A two-helix minibinder on the surface of RuvA

The binder covers a patch of strands and loops on RuvA, the Holliday junction branch migration subunit, here from Actinomycetes. Valine, isoleucine, methionine and phenylalanine side chains make much of this surface hydrophobic, and an acidic loop borders it. The binder, 65 residues long, lays two helices across the patch. Every structure and binding effect described here is computed, and none of the designs has been made or assayed.

Target sequence: MISILSGRVLELGTESVTVSVAGVGFEVAVAPRHLMHLSEGLETTLHTRMIVREDDISLFGFTTRLEREQFDLLCSVSGIGPKLAMTVISGLDPETFSAAISNQDEQVFRNISGIGPKTAKLILISLTGKTQLVVSPTAHRVLLALKQLGTDESIARSALSKLDTKLSESEMLKAALKIISERG

Starting binder sequence: SNEKRMRLLQKLAKHIEDQMDYIANEGGTPEQIDRLLIVLAAVYYNEEIVGKRIAEERARNGHHH

Each trial makes two mutations in the binder and is compared with the running best, initially the starting design. Because the mutations come in pairs, an outcome belongs to both together.

The first trial makes I38N and N46I in the second helix, and it scores far below the starting design. Binder Ile38 rests against the target's Ile4, and binder Asn46 against the target's Val52. The variant cannot be placed reliably on RuvA, so its contacts are unknown. Replacing a hydrophobic contact with a polar amide is one plausible cost.

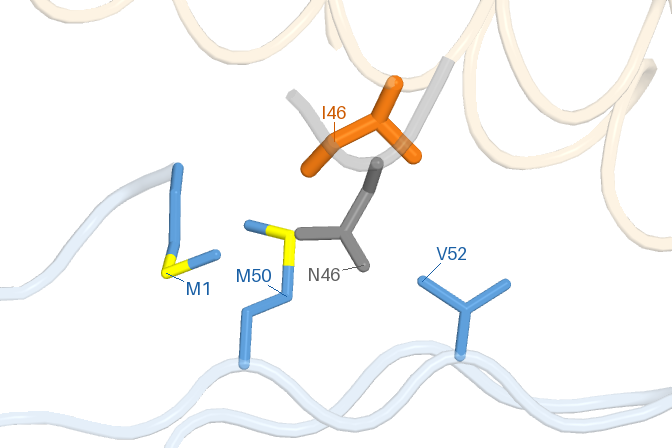
N46I near the target's Met1, Met50 and Val52, with the old side chain gray, the new one orange and target residues blue. The close-ups each come from a single predicted structure, whose polar contacts are dashed; only those that persist from model to model count as bonds in the text.

With L36Q and V39T, the modelled interaction gets much weaker. In the second helix, Leu36 meets the target's Val21, Ala22 and Val24, while Val39 meets its Leu5 and Phe26. The variant has no dependable position on the target. Both mutations bring polar groups to a nonpolar surface, where they would probably give up water without finding hydrogen-bond partners.

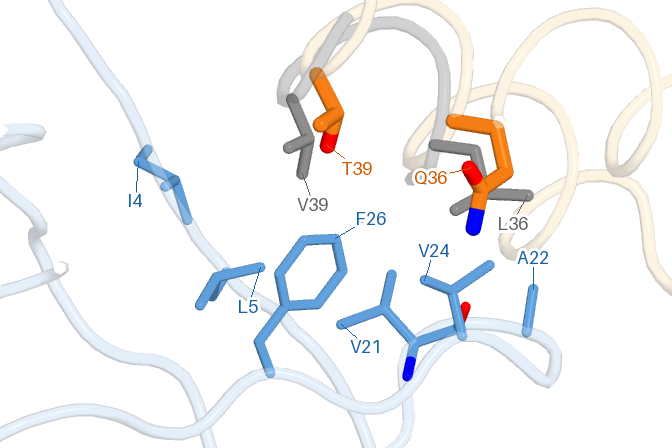
L36Q and V39T, overlaid on the earlier pose, near the target's Val21, Ala22, Val24 and Phe26.

L9R and Q19E, in the first helix, are strongly disfavored by the calculation. Binder Leu9 lies against the target's Val52 and Ile57, and binder Gln19 touches the target's Val24 and hydrogen-bonds to its Ala22 backbone. No reliable complex emerges. Arginine would put a charge among hydrocarbons, and glutamate lacks the amide hydrogens that glutamine can donate to a backbone carbonyl.

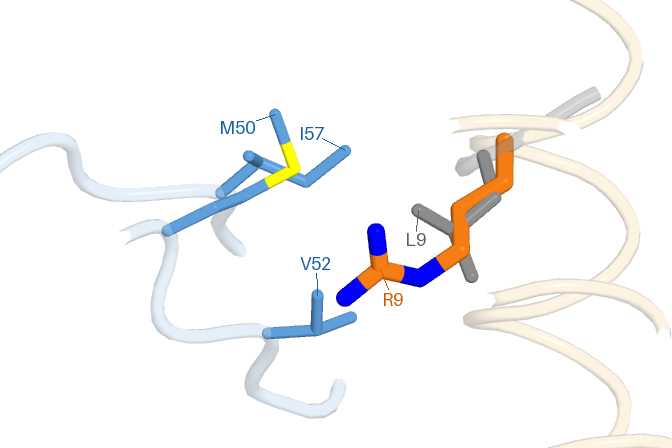
L9R, overlaid on the earlier pose, near the target's Met50, Val52 and Ile57.

The pair L8I and L9Y is predicted to diminish binding sharply. Binder Leu8 lies along the target's Asp55, Asp56 and Ile57, beside the contact that Leu9 makes, and the variant's placement is uncertain. Isoleucine branches closer to the backbone than leucine, and tyrosine is larger and flatter, which suggests that shape matters here as well as hydrophobicity.

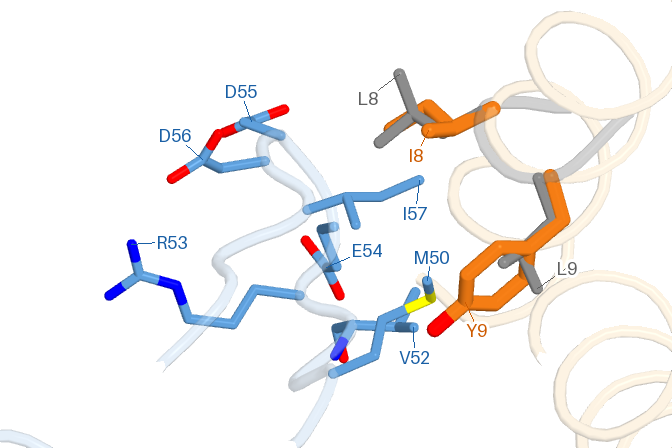
L8I and L9Y, overlaid on the earlier pose, along the target's Val52 to Ile57.

Next come Q19R and N46H, which score above the starting design. Binder Arg19 keeps the hydrogen bond to the target's Ala22 backbone and the contact with its Val24. Binder His46 retains the target's Val52 and also reaches its Met50, although binder Ile23 loses touch with the target's Ala22. The histidine ring's wider coverage may account for the gain. Both mutations enter the running best.

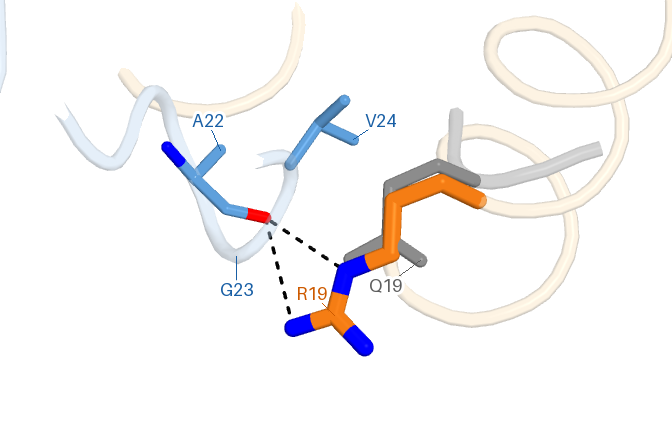
Q19R beside the target's Ala22, Gly23 and Val24.

K4Q with L8Y scores far below this new running best. Binder Lys4 touches the target's Glu54, and Leu8 follows the same acidic loop to the target's Ile57. The variant finds no trustworthy placement. Glutamine removes a positive charge near acidic residues, while tyrosine may be too bulky for the space that leucine fills.

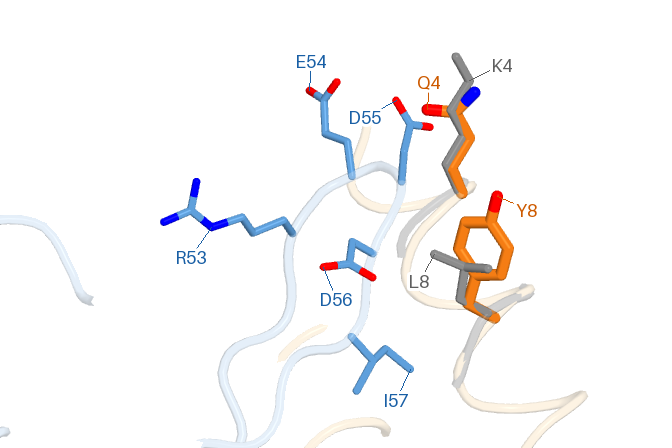
L8Y and K4Q, overlaid on the earlier pose, along the target's Arg53 to Ile57.

H15I and A41E are favored by the calculation. Ile15, in the first helix, only grazes the target's Val24, as histidine did, and position 41 in the second helix makes no lasting contact with RuvA as either alanine or glutamate. The contacts do not explain the gain. Both mutations are carried forward.

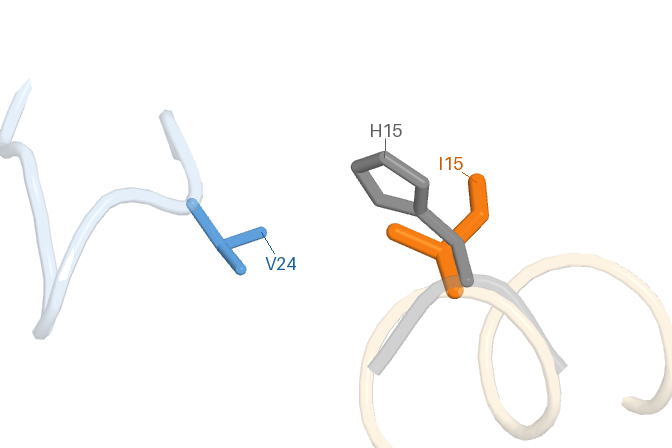
H15I near the target's Val24.

After Y45F and H46I, the modelled interaction gets weaker. Binder Phe45 touches the target's Met1, as tyrosine did. Ile46 keeps the target's Met50 and Val52 and adds its Met1, but cannot make the hydrogen bond that His46 donates to the Met50 backbone in the running best. Elsewhere, binder Lys4 and Arg5 gain contacts while Leu9 loses the target's Ile57. Extra hydrophobic contact at position 46 is evidently no guarantee of improvement.

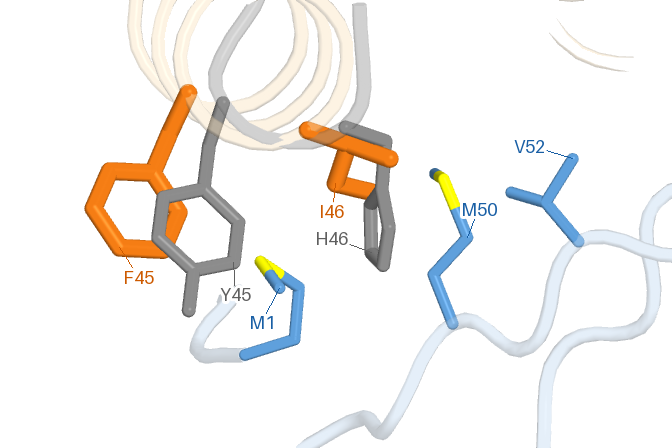
H46I and Y45F near the target's Met1, Met50 and Val52.

The calculation heavily disfavors L12Y with V39G. Tyr12, in the first helix, still touches the target's Ile57, as leucine did, but Gly39 has no side chain to take over valine's contact with the target's Phe26. Glycine also tends to destabilize helices, so position 39 is the likelier source of the loss.

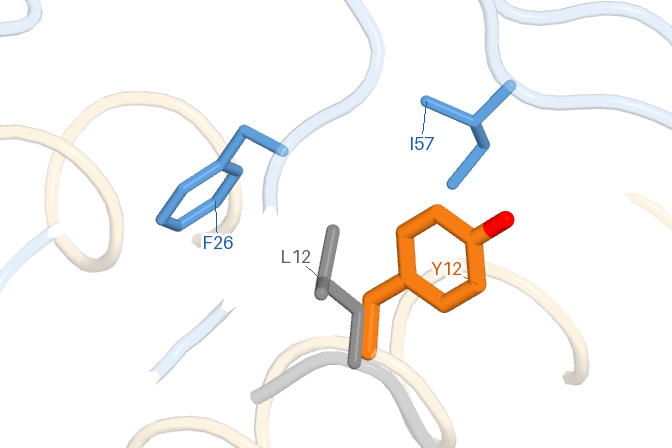
L12Y near the target's Phe26 and Ile57.

A large drop in predicted binding follows K4N and L9A. Binder Lys4 only brushes the target's Glu54 at this stage, whereas Leu9 engages its Val52 and Ile57. The variant cannot be positioned with confidence. Alanine is probably too short to span those two hydrophobic side chains.

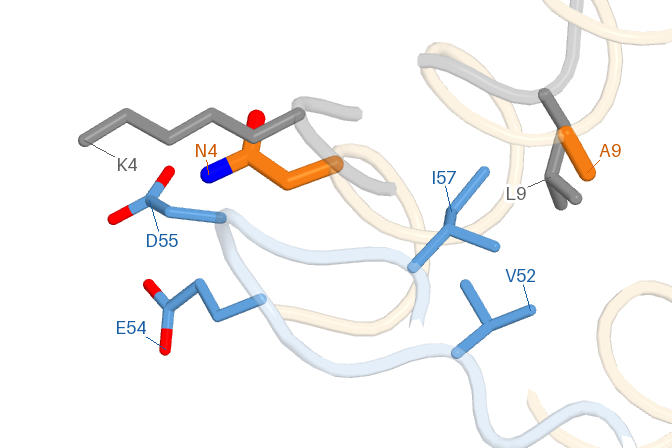
L9A and K4N near the target's Val52, Glu54, Asp55 and Ile57.

R19L and Q32F score far below the running best. Binder Arg19 hydrogen-bonds to the target's Ala22 backbone, and Gln32, in the second helix, touches that same alanine. The resulting complex is too uncertain to inspect. Leucine cannot supply the hydrogen bond, and a phenylalanine ring may crowd the loop.

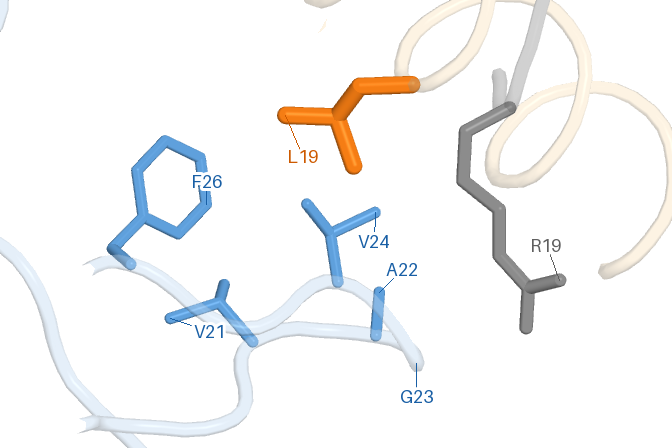
R19L near the target's Val21, Ala22, Gly23, Val24 and Phe26.

With L8S and L36Q, predicted binding again falls steeply. The pair removes a leucine from each helix, one facing the target's Asp55 to Ile57 and the other its Val21, Ala22 and Val24. No dependable arrangement is found, plausibly because polar replacements weaken two separate anchors at once.

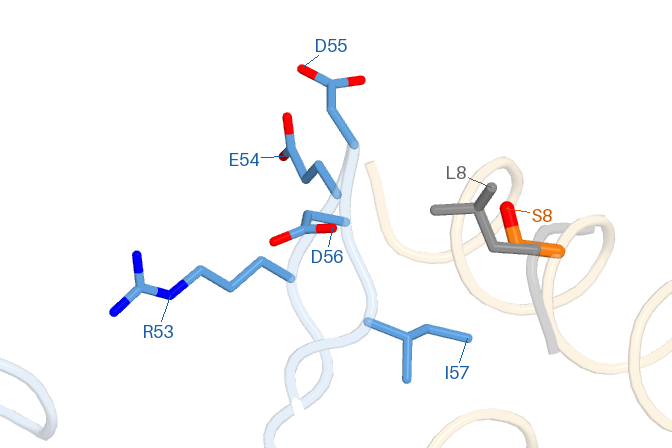
L8S, overlaid on the earlier pose, along the target's Arg53 to Ile57.

Q32E and A55E leave the modelled interaction essentially unchanged. Binder Glu32, similar in shape to glutamine, keeps the contact with the target's Ala22. Binder position 55, farther along the second helix, has no persistent target contact before or after. Both sites appear to tolerate a negative charge, but neither mutation is kept.

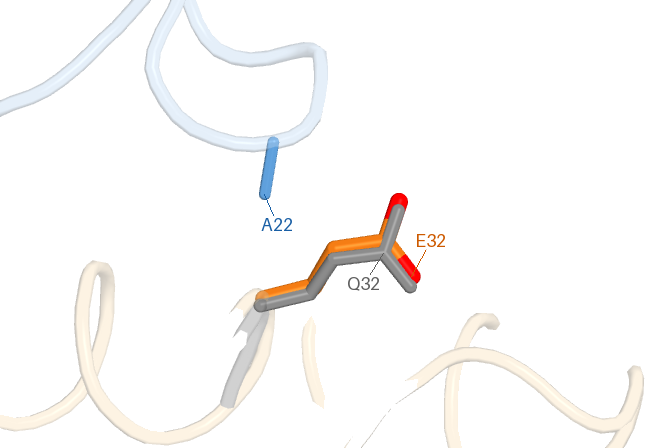
Q32E beside the target's Ala22.

R19Q and A42D are predicted to boost binding. The restored binder Gln19 keeps the hydrogen bond to the target's Ala22 backbone and touches its Gly23 as well as Val24. In the second helix, Asp42 reaches the target's Met1 and Met50, where alanine reached only Met1. Either added contact could contribute, and both mutations join the running best.

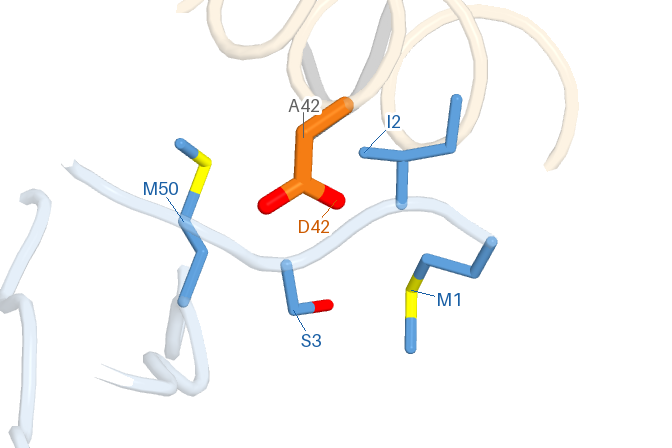
A42D near the target's Met1, Ile2, Ser3 and Met50.

The variant with S1Q and H46W scores below the running best. Binder residue 1 still hydrogen-bonds to the target's Glu54 through its backbone. Trp46 keeps the target's Met50 and Val52 and has a hydrogen bond to the Met50 backbone. Binder Lys4 gains a salt bridge to the target's Asp55, but binder Arg5 loses its bridge to Glu54, and binder Ile38 loses the target's Ile4. The larger ring may shift the binder at the expense of other contacts.

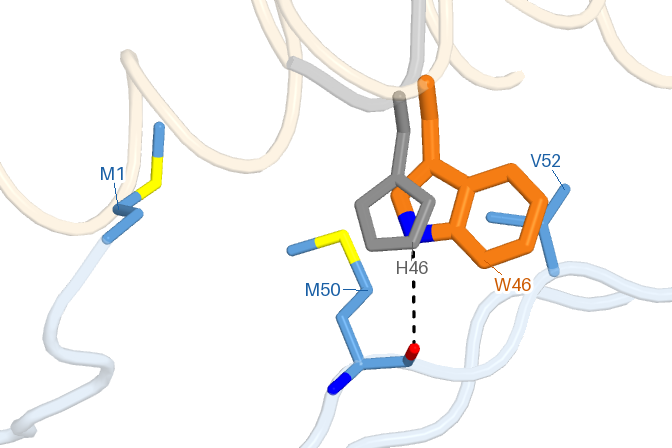
H46W near the target's Met1, Met50 and Val52.

L9I and I15F make the modelled interaction weaker. Binder Ile9 holds the target's Val52 but no longer reaches its Ile57, while binder Phe15 meets the target's Val24 more fully than isoleucine did. Binder Arg5 loses its salt bridge, and binder Ile16 and Gln19 lose the target's Phe26 and Gly23, respectively. One closer contact apparently cannot offset losses along the first helix.

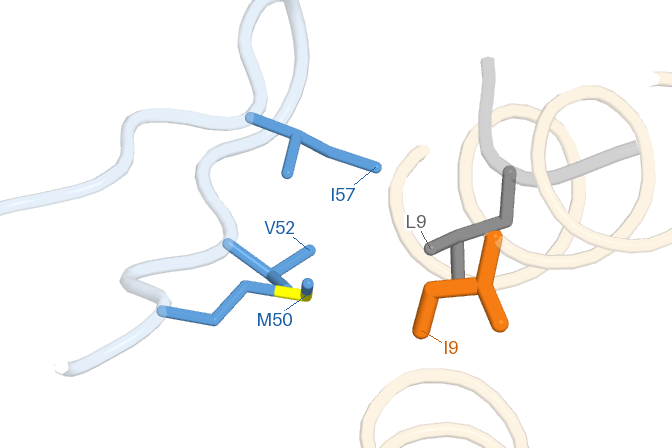
L9I near the target's Met50, Val52 and Ile57.

Q32H together with L36V is strongly disfavored by the calculation. Binder Gln32 and Leu36 both touch the target's Ala22, and the leucine also covers its Val21 and Val24. The variant has no reliable placement. Valine is hydrophobic but shorter, so this site may need leucine's reach, although the histidine could share the blame.

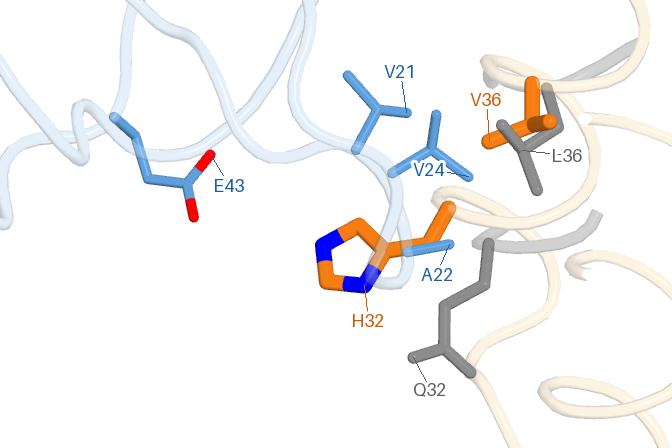
L36V and Q32H near the target's Val21, Ala22, Val24 and Glu43.

I16T and E41R are predicted to diminish binding. Ile16, in the first helix, contacts the target's Phe26, and the smaller, more polar threonine does not. Binder position 41 still makes no sustained contact, while binder Val43 loses the target's Met50. The lost hydrophobic contacts offer the simplest explanation, though the charge reversal may also matter.

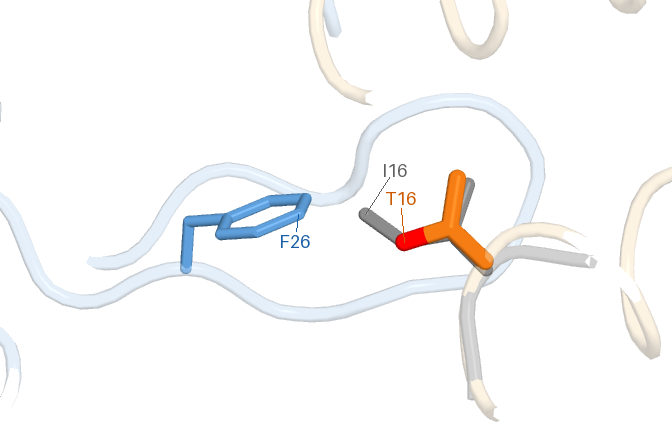
I16T near the target's Phe26.

The best design overall is the one formed by R19Q and A42D. It carries H15I, A41E, A42D and N46H relative to the start, with position 19 back at glutamine. It scores far above the starting design, and its interface is predicted with confidence.

Final binder sequence: SNEKRMRLLQKLAKIIEDQMDYIANEGGTPEQIDRLLIVLEDVYYHEEIVGKRIAEERARNGHHH

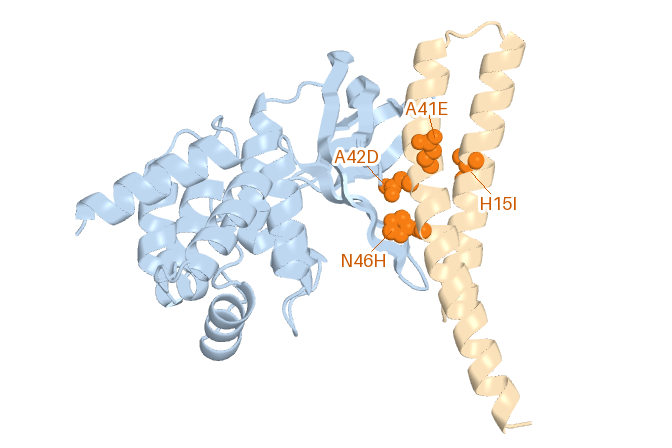
The final complex, with the target pale blue, the binder pale orange and side chains that differ from the start as orange spheres.

The predictions favor a binder with closely fitted aliphatic side chains on both helices. Leu8, Leu9 and Leu12 gather around the target's Ile57, with Leu9 also covering its Val52. Binder Ile16 and Val39 meet the target's Phe26, binder Leu36 covers its Val21, Ala22 and Val24, and binder Ile38 meets its Ile4. Every pair that alters one of these binder positions fares worse, so polar, shortened or bulky replacements are best avoided, and even leucine-to-isoleucine swaps deserve caution.

Around this core, the predictions favor a hydrogen-bond donor, glutamine or arginine, at binder position 19 for the target's Ala22 backbone. Near the target's Met50, the preferred designs have aspartate at binder position 42 and histidine, rather than isoleucine or tryptophan, at 46. Binder Arg5 and Arg35, never mutated, form salt bridges with the target's Glu54 and Glu43. Binder positions 32 and 55 appear to accept glutamate, but pairs that put a ring at 32 do poorly.